The target is a (2Fe-2S) ferredoxin domain-containing protein from Cryosericum.

Target sequence: MKSLYICMGSACHLKSAQSILDVFRRKIQEHQLEDVVELKGSFCLGMCAEAVPVKVNDTIVHGITVENASEMFDREVMPLIRGA

Starting nanobody sequence: QVQLVESGGGLVQAGGSLRLSCTASGYSIEGIPIAWYRQAPGKERELVAAIDDDDRPEYADSVKGRFTISRDNTKNTVSLQMDSLKPEDTAVYYCNALVSNRRLGRVDQFWGQGTQVTVSS

Folding the sequences together gives this model.
């Protein structure tokens, strides 16, 4: 079981983080990953930026926005969930 | 339903100490990310300290070495020990919990009502 963290702790990320979480939740359901990865919130100190930091276990994926969340899941996040 | 209640705020002289508590009811806080935020008049709410799902603490640079966050699962409480207080620490302090619902694929935020900390010079 891997952990997929979305940073939700910054005031400047709150709406974007929830939208990205919703996209990732759908992707997890579509690919039947509910038993492979757990979607979690996290706090990220000092990271007030336009893109929302996301982590798969200890690997950080940068550059995720509401606009690119679906594509970034498929291209960058899914390989980390399925990889060793 | 999660309810968070902050306590321990008050008026203290610069250099003094206060201990804030955030007590949860209706849900166990074990393994739940909890953070303290503060908001001074005319400023945006800022993250001060956080304790993650593995009990690893993190601190804003402005409070490192002076504040300590800790969790007591038996009391269902997260505390913020604040030492060497400065007038710029004056704010309303809020606790925030990130509660994951795996079945619904959601992360809900729960906030306390806040507790006032005033540091006089």
């Amino acid at each position: 079981m891997k952990s997929l963290y979305i940073c939700m702790g910054s005031a400047c990320h709150l709406k974007s983080a929830q939208s990205i979480l919703d996209v990732f939740r759908r992707k997890i359901q579509e690919h039947q990953l509910e038993d492979v990865v757990e979607l979690k919130g996290s706090f990220c100190l000092g990271m007030c930026a336009e893109a929302v930091p996301v982590k798969v276990n200890d690997t950080i994926v940068h550059g995720i926005t509401v606009e690119n969340a679906s594509e970034m899941f498929d291209r960058e996040v899914m390989p980390l969930i399925r990889g060793a | 339903q999660v309810q968070l209640v902050e306590s321990g705020g008050g008026l203290v002289q610069a250099g003094g100490s206060l201990r804030l508590s955030c007590t949860a009811s209706g849900y166990s806080i074990e393994g739940i990310p909890i953070a303290w935020y503060r908001q001074a008049p005319g400023k945006e709410r800022e993250l001060v300290a956080a304790i993650d799902d593995d009990d690893r603490p993190e601190y804003a640079d402005s409070v490192k070495g002076r504040f300590t966050i800790s969790r007591d699962n038996t009391k269902n409480t997260v505390s913020l020990q604040m030492d060497s207080l400065k007038p710029e620490d004056t704010a309303v302090y809020y606790c925030n919990a990130l509660v994951s619902n795996r079945r619904l694929g959601r992360v809900d935020q729960f906030w306390g009502q806040g507790t006032q900390v005033t540091v006089s010079s």

All structures and binding outcomes here are computational estimates, and none has been measured.

The first mutant changes D to L at position 53, in the binder's CDR2 (numbering is sequential along each chain). It gives a predicted loss against the reference, meaning the best design so far, here the starting one. The aspartate forms a hydrogen bond with target Y5 and a salt bridge with target K40. Leucine can form neither and only grazes both residues, which probably explains the loss.

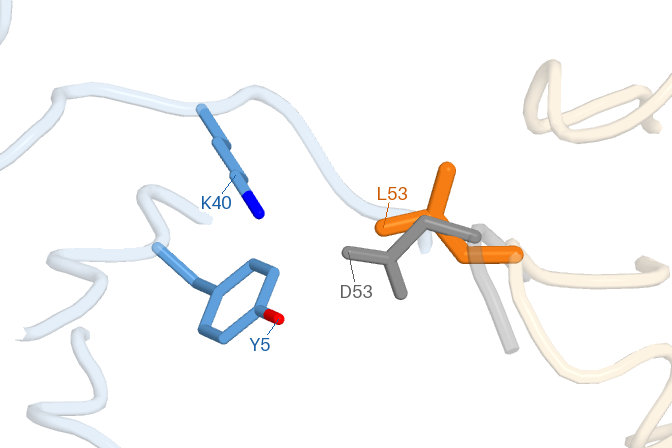
D to L at position 53 beside target Y5 and K40, with the old side chain gray, the new one orange and target residues blue. These views use one predicted model apiece and draw its polar contacts as dashes; the text goes by what most predictions agree on, which may be fewer bonds.

Changing R to K at position 102, in CDR3, leaves predicted binding about the same. Arginine lies against target E38 and forms a salt bridge with it, while lysine only skims target M1, E34 and E38. That salt bridge therefore seems to contribute little. The reference keeps its arginine.

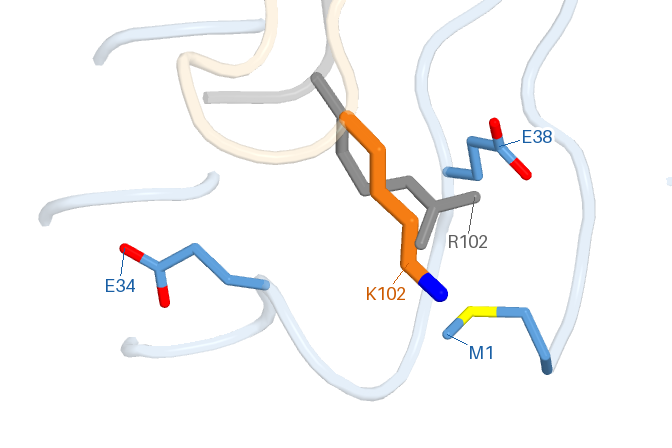
R to K at position 102, with target M1, E34 and E38.

The next mutant combines R to I at position 102 with G to P at position 105, both in CDR3, and is predicted to be neutral. I102 gives up the salt bridge to target E38. Proline loses glycine's backbone hydrogen bond to target R25 but rests against R25, I28, Q29, E34 and L39, while binder S100 gains a hydrogen bond to the L39 backbone. Gains and losses may cancel, and neither replacement is kept.

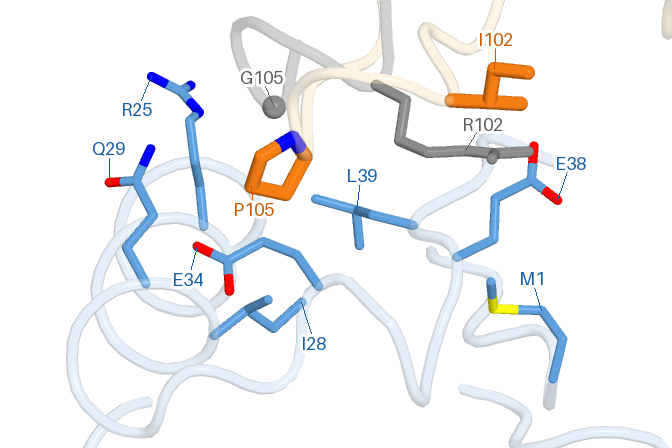
G to P at position 105 and R to I at position 102, with target residues including R25, I28, E38 and L39.

Together, A to Y at position 35 and L to F at position 104 are predicted to destabilize the complex greatly. In the reference, A35 of CDR1 sits against target F43, and L104 of CDR3 just reaches target R25. The mutant cannot be placed reliably on the target, so its contacts are unknown. Tyrosine may be too large to fit beside F43, though either replacement could be responsible.

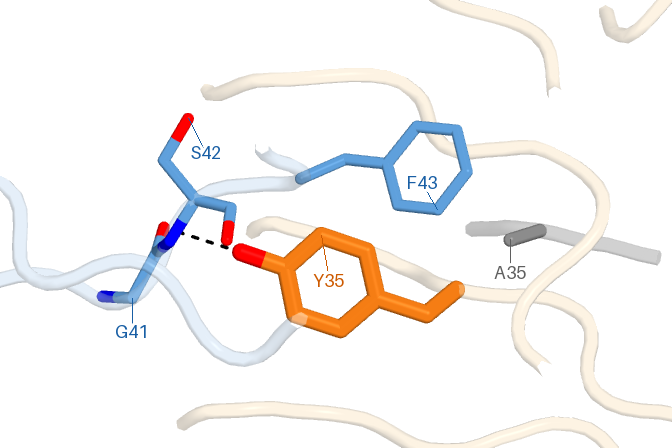
A to Y at position 35, with target G41, S42 and F43.

Pairing I to V at position 32 with G to A at position 105 brings a predicted gain, and this mutant becomes the reference. Position 32, in CDR1, has no lasting target contact with either residue. Alanine lies against target R25, in place of glycine's backbone hydrogen bond, and binder Q109 settles against target M8. The added packing is a plausible cause, but an indirect effect of valine cannot be excluded.

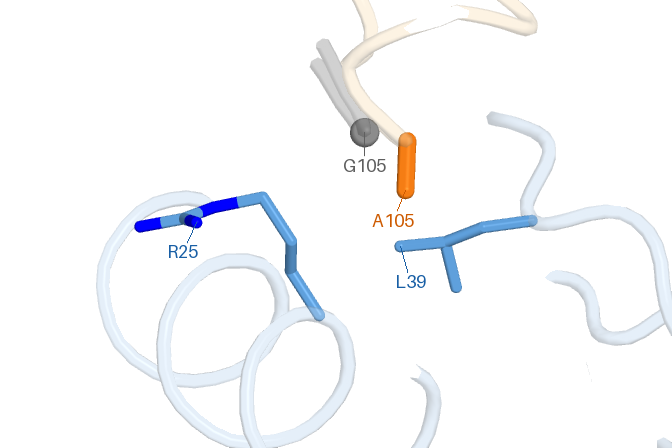
G to A at position 105, with target R25 and L39.

A mutant with I to L at position 34 and D to F at position 53 is expected to hurt binding. Either residue at 34, in CDR1, only brushes target F43. Phenylalanine keeps contact with target Y5 but loses the hydrogen bond to it and the salt bridge to target K40. As with leucine earlier, a nonpolar side chain seems a poor substitute for the carboxylate.

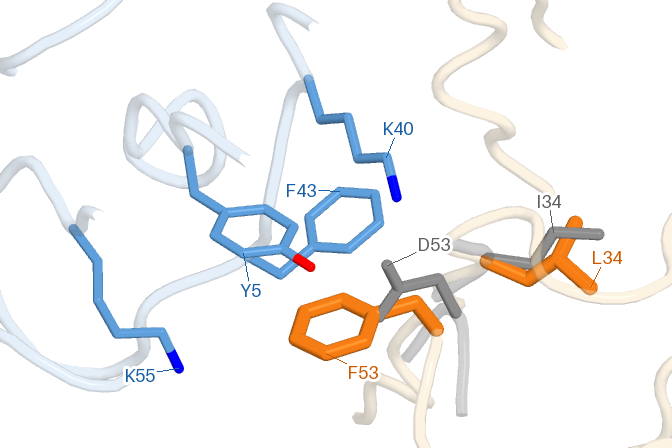
D to F at position 53 and I to L at position 34, with target Y5, K40, F43 and K55.

Combining D to M at position 53 with V to K at position 107 produces a large predicted loss, with no dependable model of the complex. In the reference, V107 of CDR3 nestles among target M8, L21, L39, K40 and G41. Lysine would bring a charge into this largely nonpolar patch, while methionine would remove the aspartate's polar bonds to target Y5 and K40. Both may contribute.

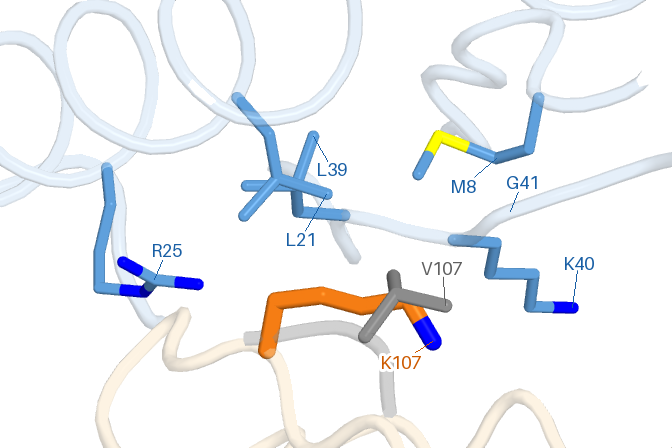
V to K at position 107, with target M8, L21, R25, L39, K40 and G41.

On its own, A to L at position 105 is predicted to stabilize the complex, and it is carried forward. Alanine meets only target R25, whereas leucine also reaches I28, Q29 and L39, and its backbone hydrogen-bonds to R25. Binder Q109 also gains a hydrogen bond to the backbone of target M8. The longer nonpolar side chain probably helps by covering more of the target helix that carries R25, I28 and Q29.

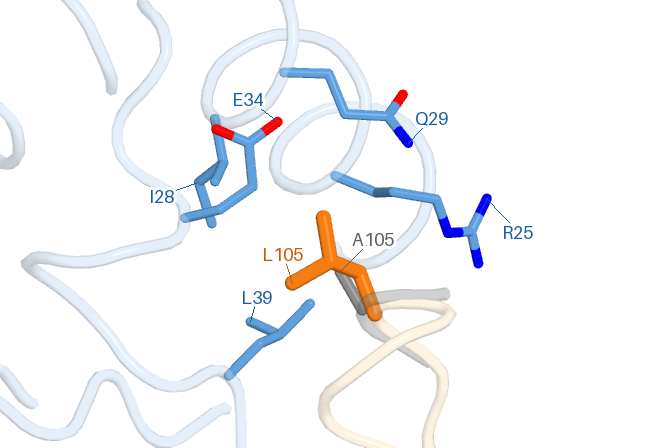
A to L at position 105, with target R25, I28, Q29, E34 and L39.

Replacing V with I at position 99, in CDR3, makes no appreciable difference to predicted binding. Neither side chain stays in contact with the target, so the extra carbon has little to act on. Binder L105 slips away from target L39 at no evident cost, and the reference stands.

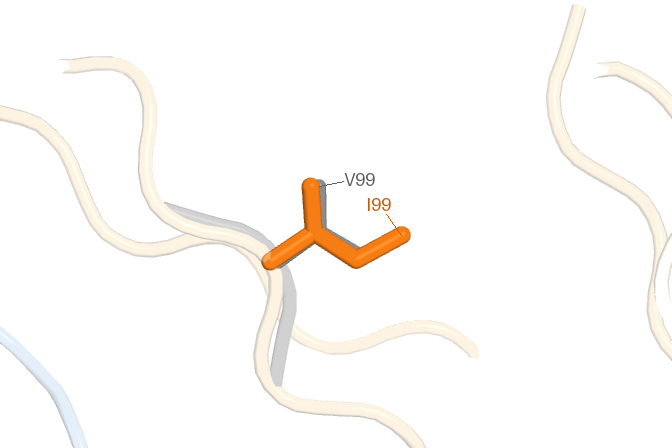
V to I at position 99, with no target residue near enough to show.

With E to T at position 58, in CDR2, predicted binding again holds level, and glutamate stays. The shorter threonine largely withdraws from target L45. Elsewhere, binder S100 gains a hydrogen bond to the backbone of target L39, binder Q109 loses its bond to target M8, and binder L105 leaves L39. The glutamate's contact appears dispensable, or else is compensated.

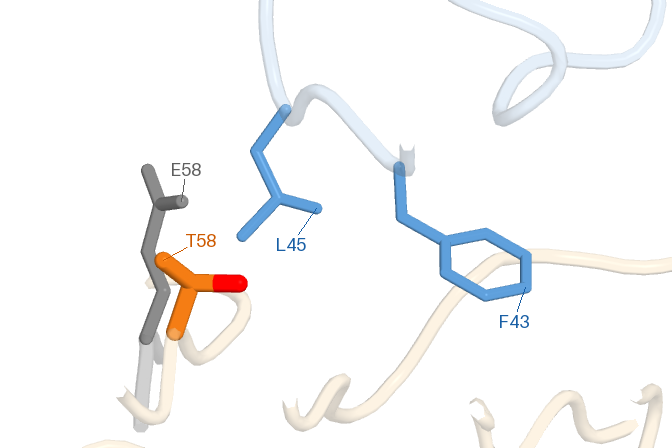
E to T at position 58, with target F43 and L45.

A to I at position 35 together with L to W at position 105 is predicted to destabilize the complex. Isoleucine still meets target F43, but that ring loses binder Y37, N96 and L98 and touches binder D52 and E58 instead, as if pushed from its seat. Tryptophan reaches target L4 and V37 while giving up Q29 and the backbone hydrogen bond to R25. Crowding at F43 is a likely cause, although the tryptophan's share is unknown.

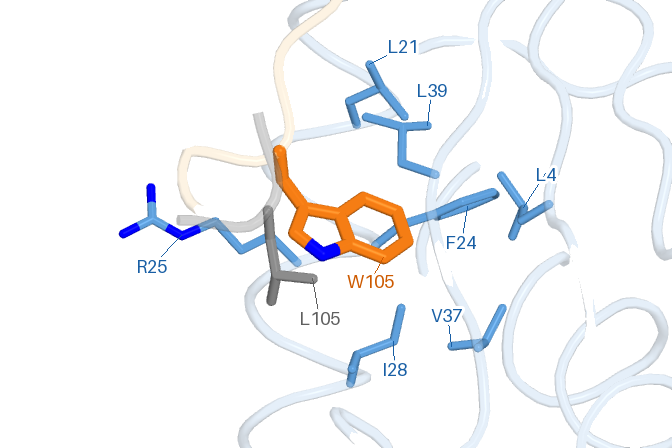
L to W at position 105, with target residues including L4, R25, I28, V37 and L39.

The combination of E to R at position 30 and D to Y at position 54 is expected to help, and both enter the reference. The contacts do not explain why. Position 30, in CDR1, makes no persistent target contact before or after, and the new tyrosine in CDR2 only grazes target Y5. Binder R56 even comes close to the like-charged target K55, and binder L105 loses touch with target L39.

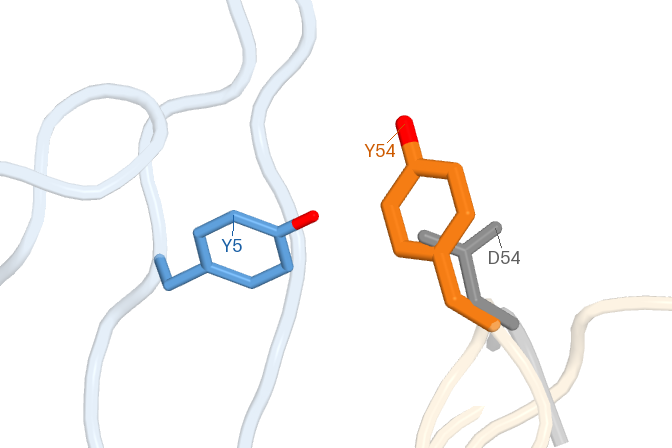
D to Y at position 54, with target Y5.

Changing A to G at position 35 and S to I at position 100 leads to a large predicted loss. Without alanine's methyl group, position 35 hardly reaches target F43. In CDR3, isoleucine leans on target K40 but cannot make serine's hydrogen bond to the backbone of target L39. Binder L105 also loses target I28. A gap beside F43, the missing hydroxyl, or both could be responsible.

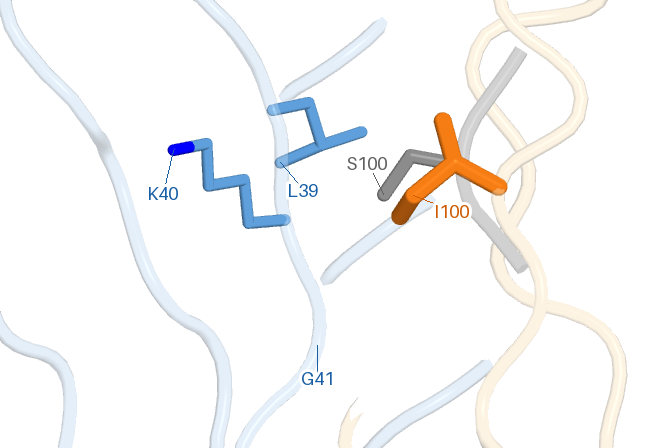
S to I at position 100, with target L39, K40 and G41.

The mutant carrying Y to N at position 54 and L to Q at position 105 is expected to hurt binding. Asparagine loses the faint contact with target Y5. Glutamine lies against target R25, I28 and L39 and hydrogen-bonds to the backbone of V37 and L39. Those bonds may not repay the cost of taking an amide out of water, but the two replacements cannot be judged separately.

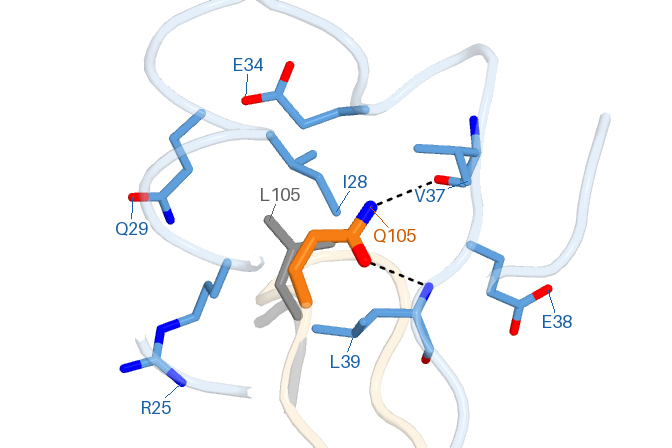
L to Q at position 105, with target residues including R25, I28, V37 and L39.

I to K at position 34 with A to M at position 35 is predicted to destabilize the complex severely. Lysine loses isoleucine's marginal contact with target F43. Methionine touches the ring, but F43 parts from binder P33, Y37 and N96 and meets binder D52 and E58. This resembles the shift seen with isoleucine at 35 and again suggests crowding, though the lysine might also disturb the nanobody's fold.

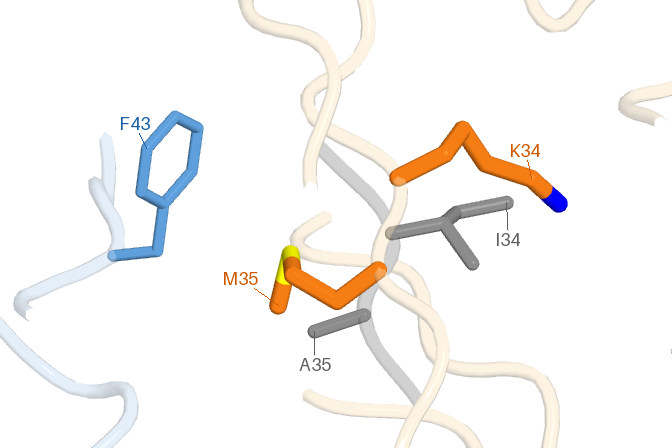
A to M at position 35 and I to K at position 34, with target F43.

For S to V at position 100 plus L to P at position 105, the result is a large predicted loss. Valine lacks the hydroxyl that bonds to the backbone of target L39 and only brushes G41. Proline keeps target R25 but not I28 or Q29, and contacts also lapse between binder Y37 and target G9, and binder V107 and target G41. Both replacements remove interactions, so either may be costly.

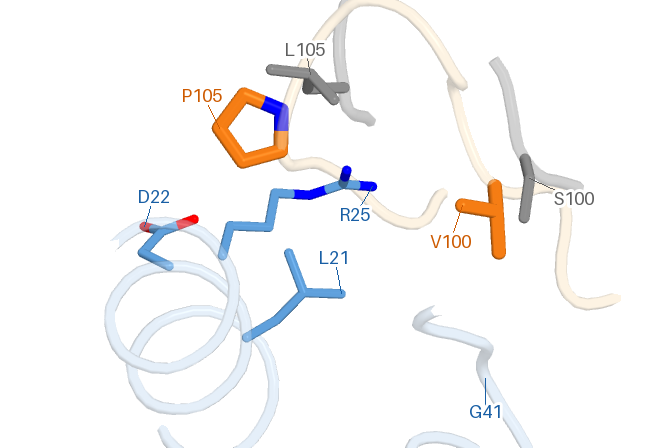
L to P at position 105 and S to V at position 100, with the old binder overlaid on the new pose beside target L21, D22, R25 and G41.

Two CDR2 replacements, Y to F at position 54 and Y to H at position 59, leave predicted binding essentially unchanged and are not kept. Before and after, position 54 only skims target Y5 and position 59 only skims target L45. Such peripheral sites seem to tolerate one ring in place of another.

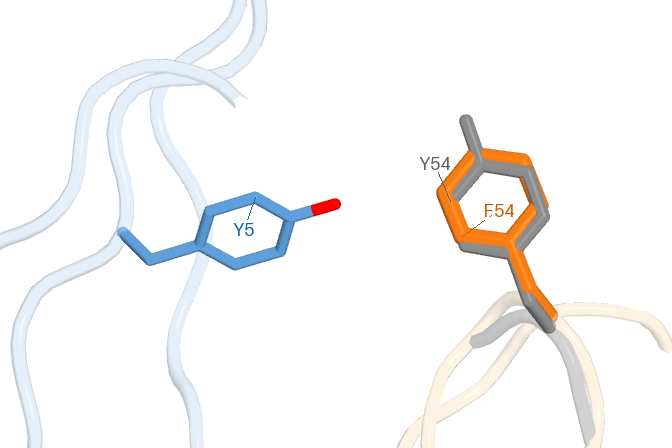
Y to F at position 54, with target Y5.

P to L at position 33, in CDR1, is expected to hurt binding badly. Both residues rest against target F43. Binder Q109 loses its hydrogen bond to the backbone of target M8, while binder L47 and L105 gain contact with target F43 and L39, respectively. These shifts hardly explain so large a loss, and proline's rigidity may be what matters.

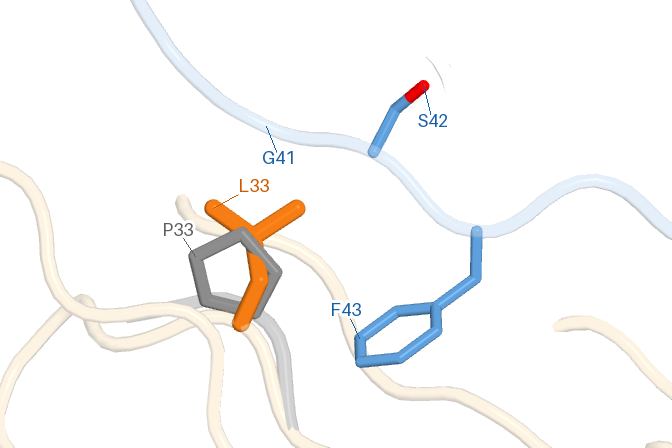
P to L at position 33, with target G41, S42 and F43.

The best design overall carries E to R at position 30, I to V at position 32, D to Y at position 54 and G to L at position 105. It shows a large predicted gain over the start, and its interface is modelled with moderate confidence.

Final sequence: QVQLVESGGGLVQAGGSLRLSCTASGYSIRGVPIAWYRQAPGKERELVAAIDDYDRPEYADSVKGRFTISRDNTKNTVSLQMDSLKPEDTAVYYCNALVSNRRLLRVDQFWGQGTQVTVSS

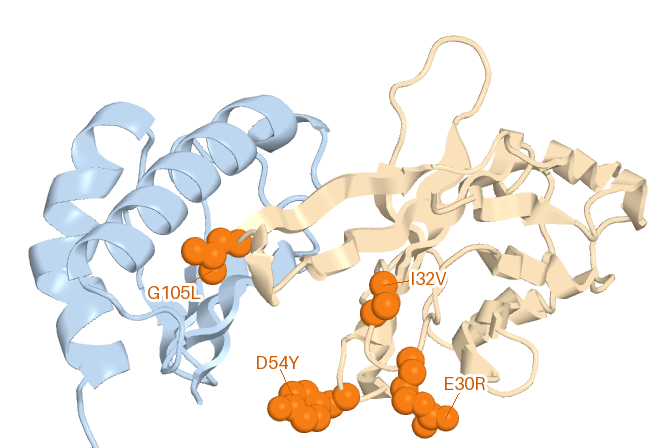
The whole final complex, with the target pale blue, the binder pale orange and side chains that differ from the start as orange spheres.

The predictions favor a binder that fits closely around target F43, using P33, A35, Y37, A50, N96 and L98. Proline is preferred over leucine at 33, and alanine is the safest choice at 35, where every larger or smaller residue tried comes with a predicted loss, though always alongside another replacement. They also favor aspartate at binder position 53 to pair with target Y5 and K40, and probably serine at 100 to bond with the backbone of target L39. Binder Y37 and Q109 bond to the backbone of target G9 and M8, but their importance is untested.

In CDR3, the predictions favor leucine at 105 against the target helix at R25, I28 and Q29, and are consistent with keeping a nonpolar valine at 107 beside target M8 and L21. Binder R30 and Y54 are favored as a pair for unclear reasons, while positions 58, 59, 99 and 102 tolerate the replacements tried. The changes to avoid are those that crowd or hollow out the seat for target F43, put nonpolar side chains at binder positions 53 or 100, or bring a charge to position 107.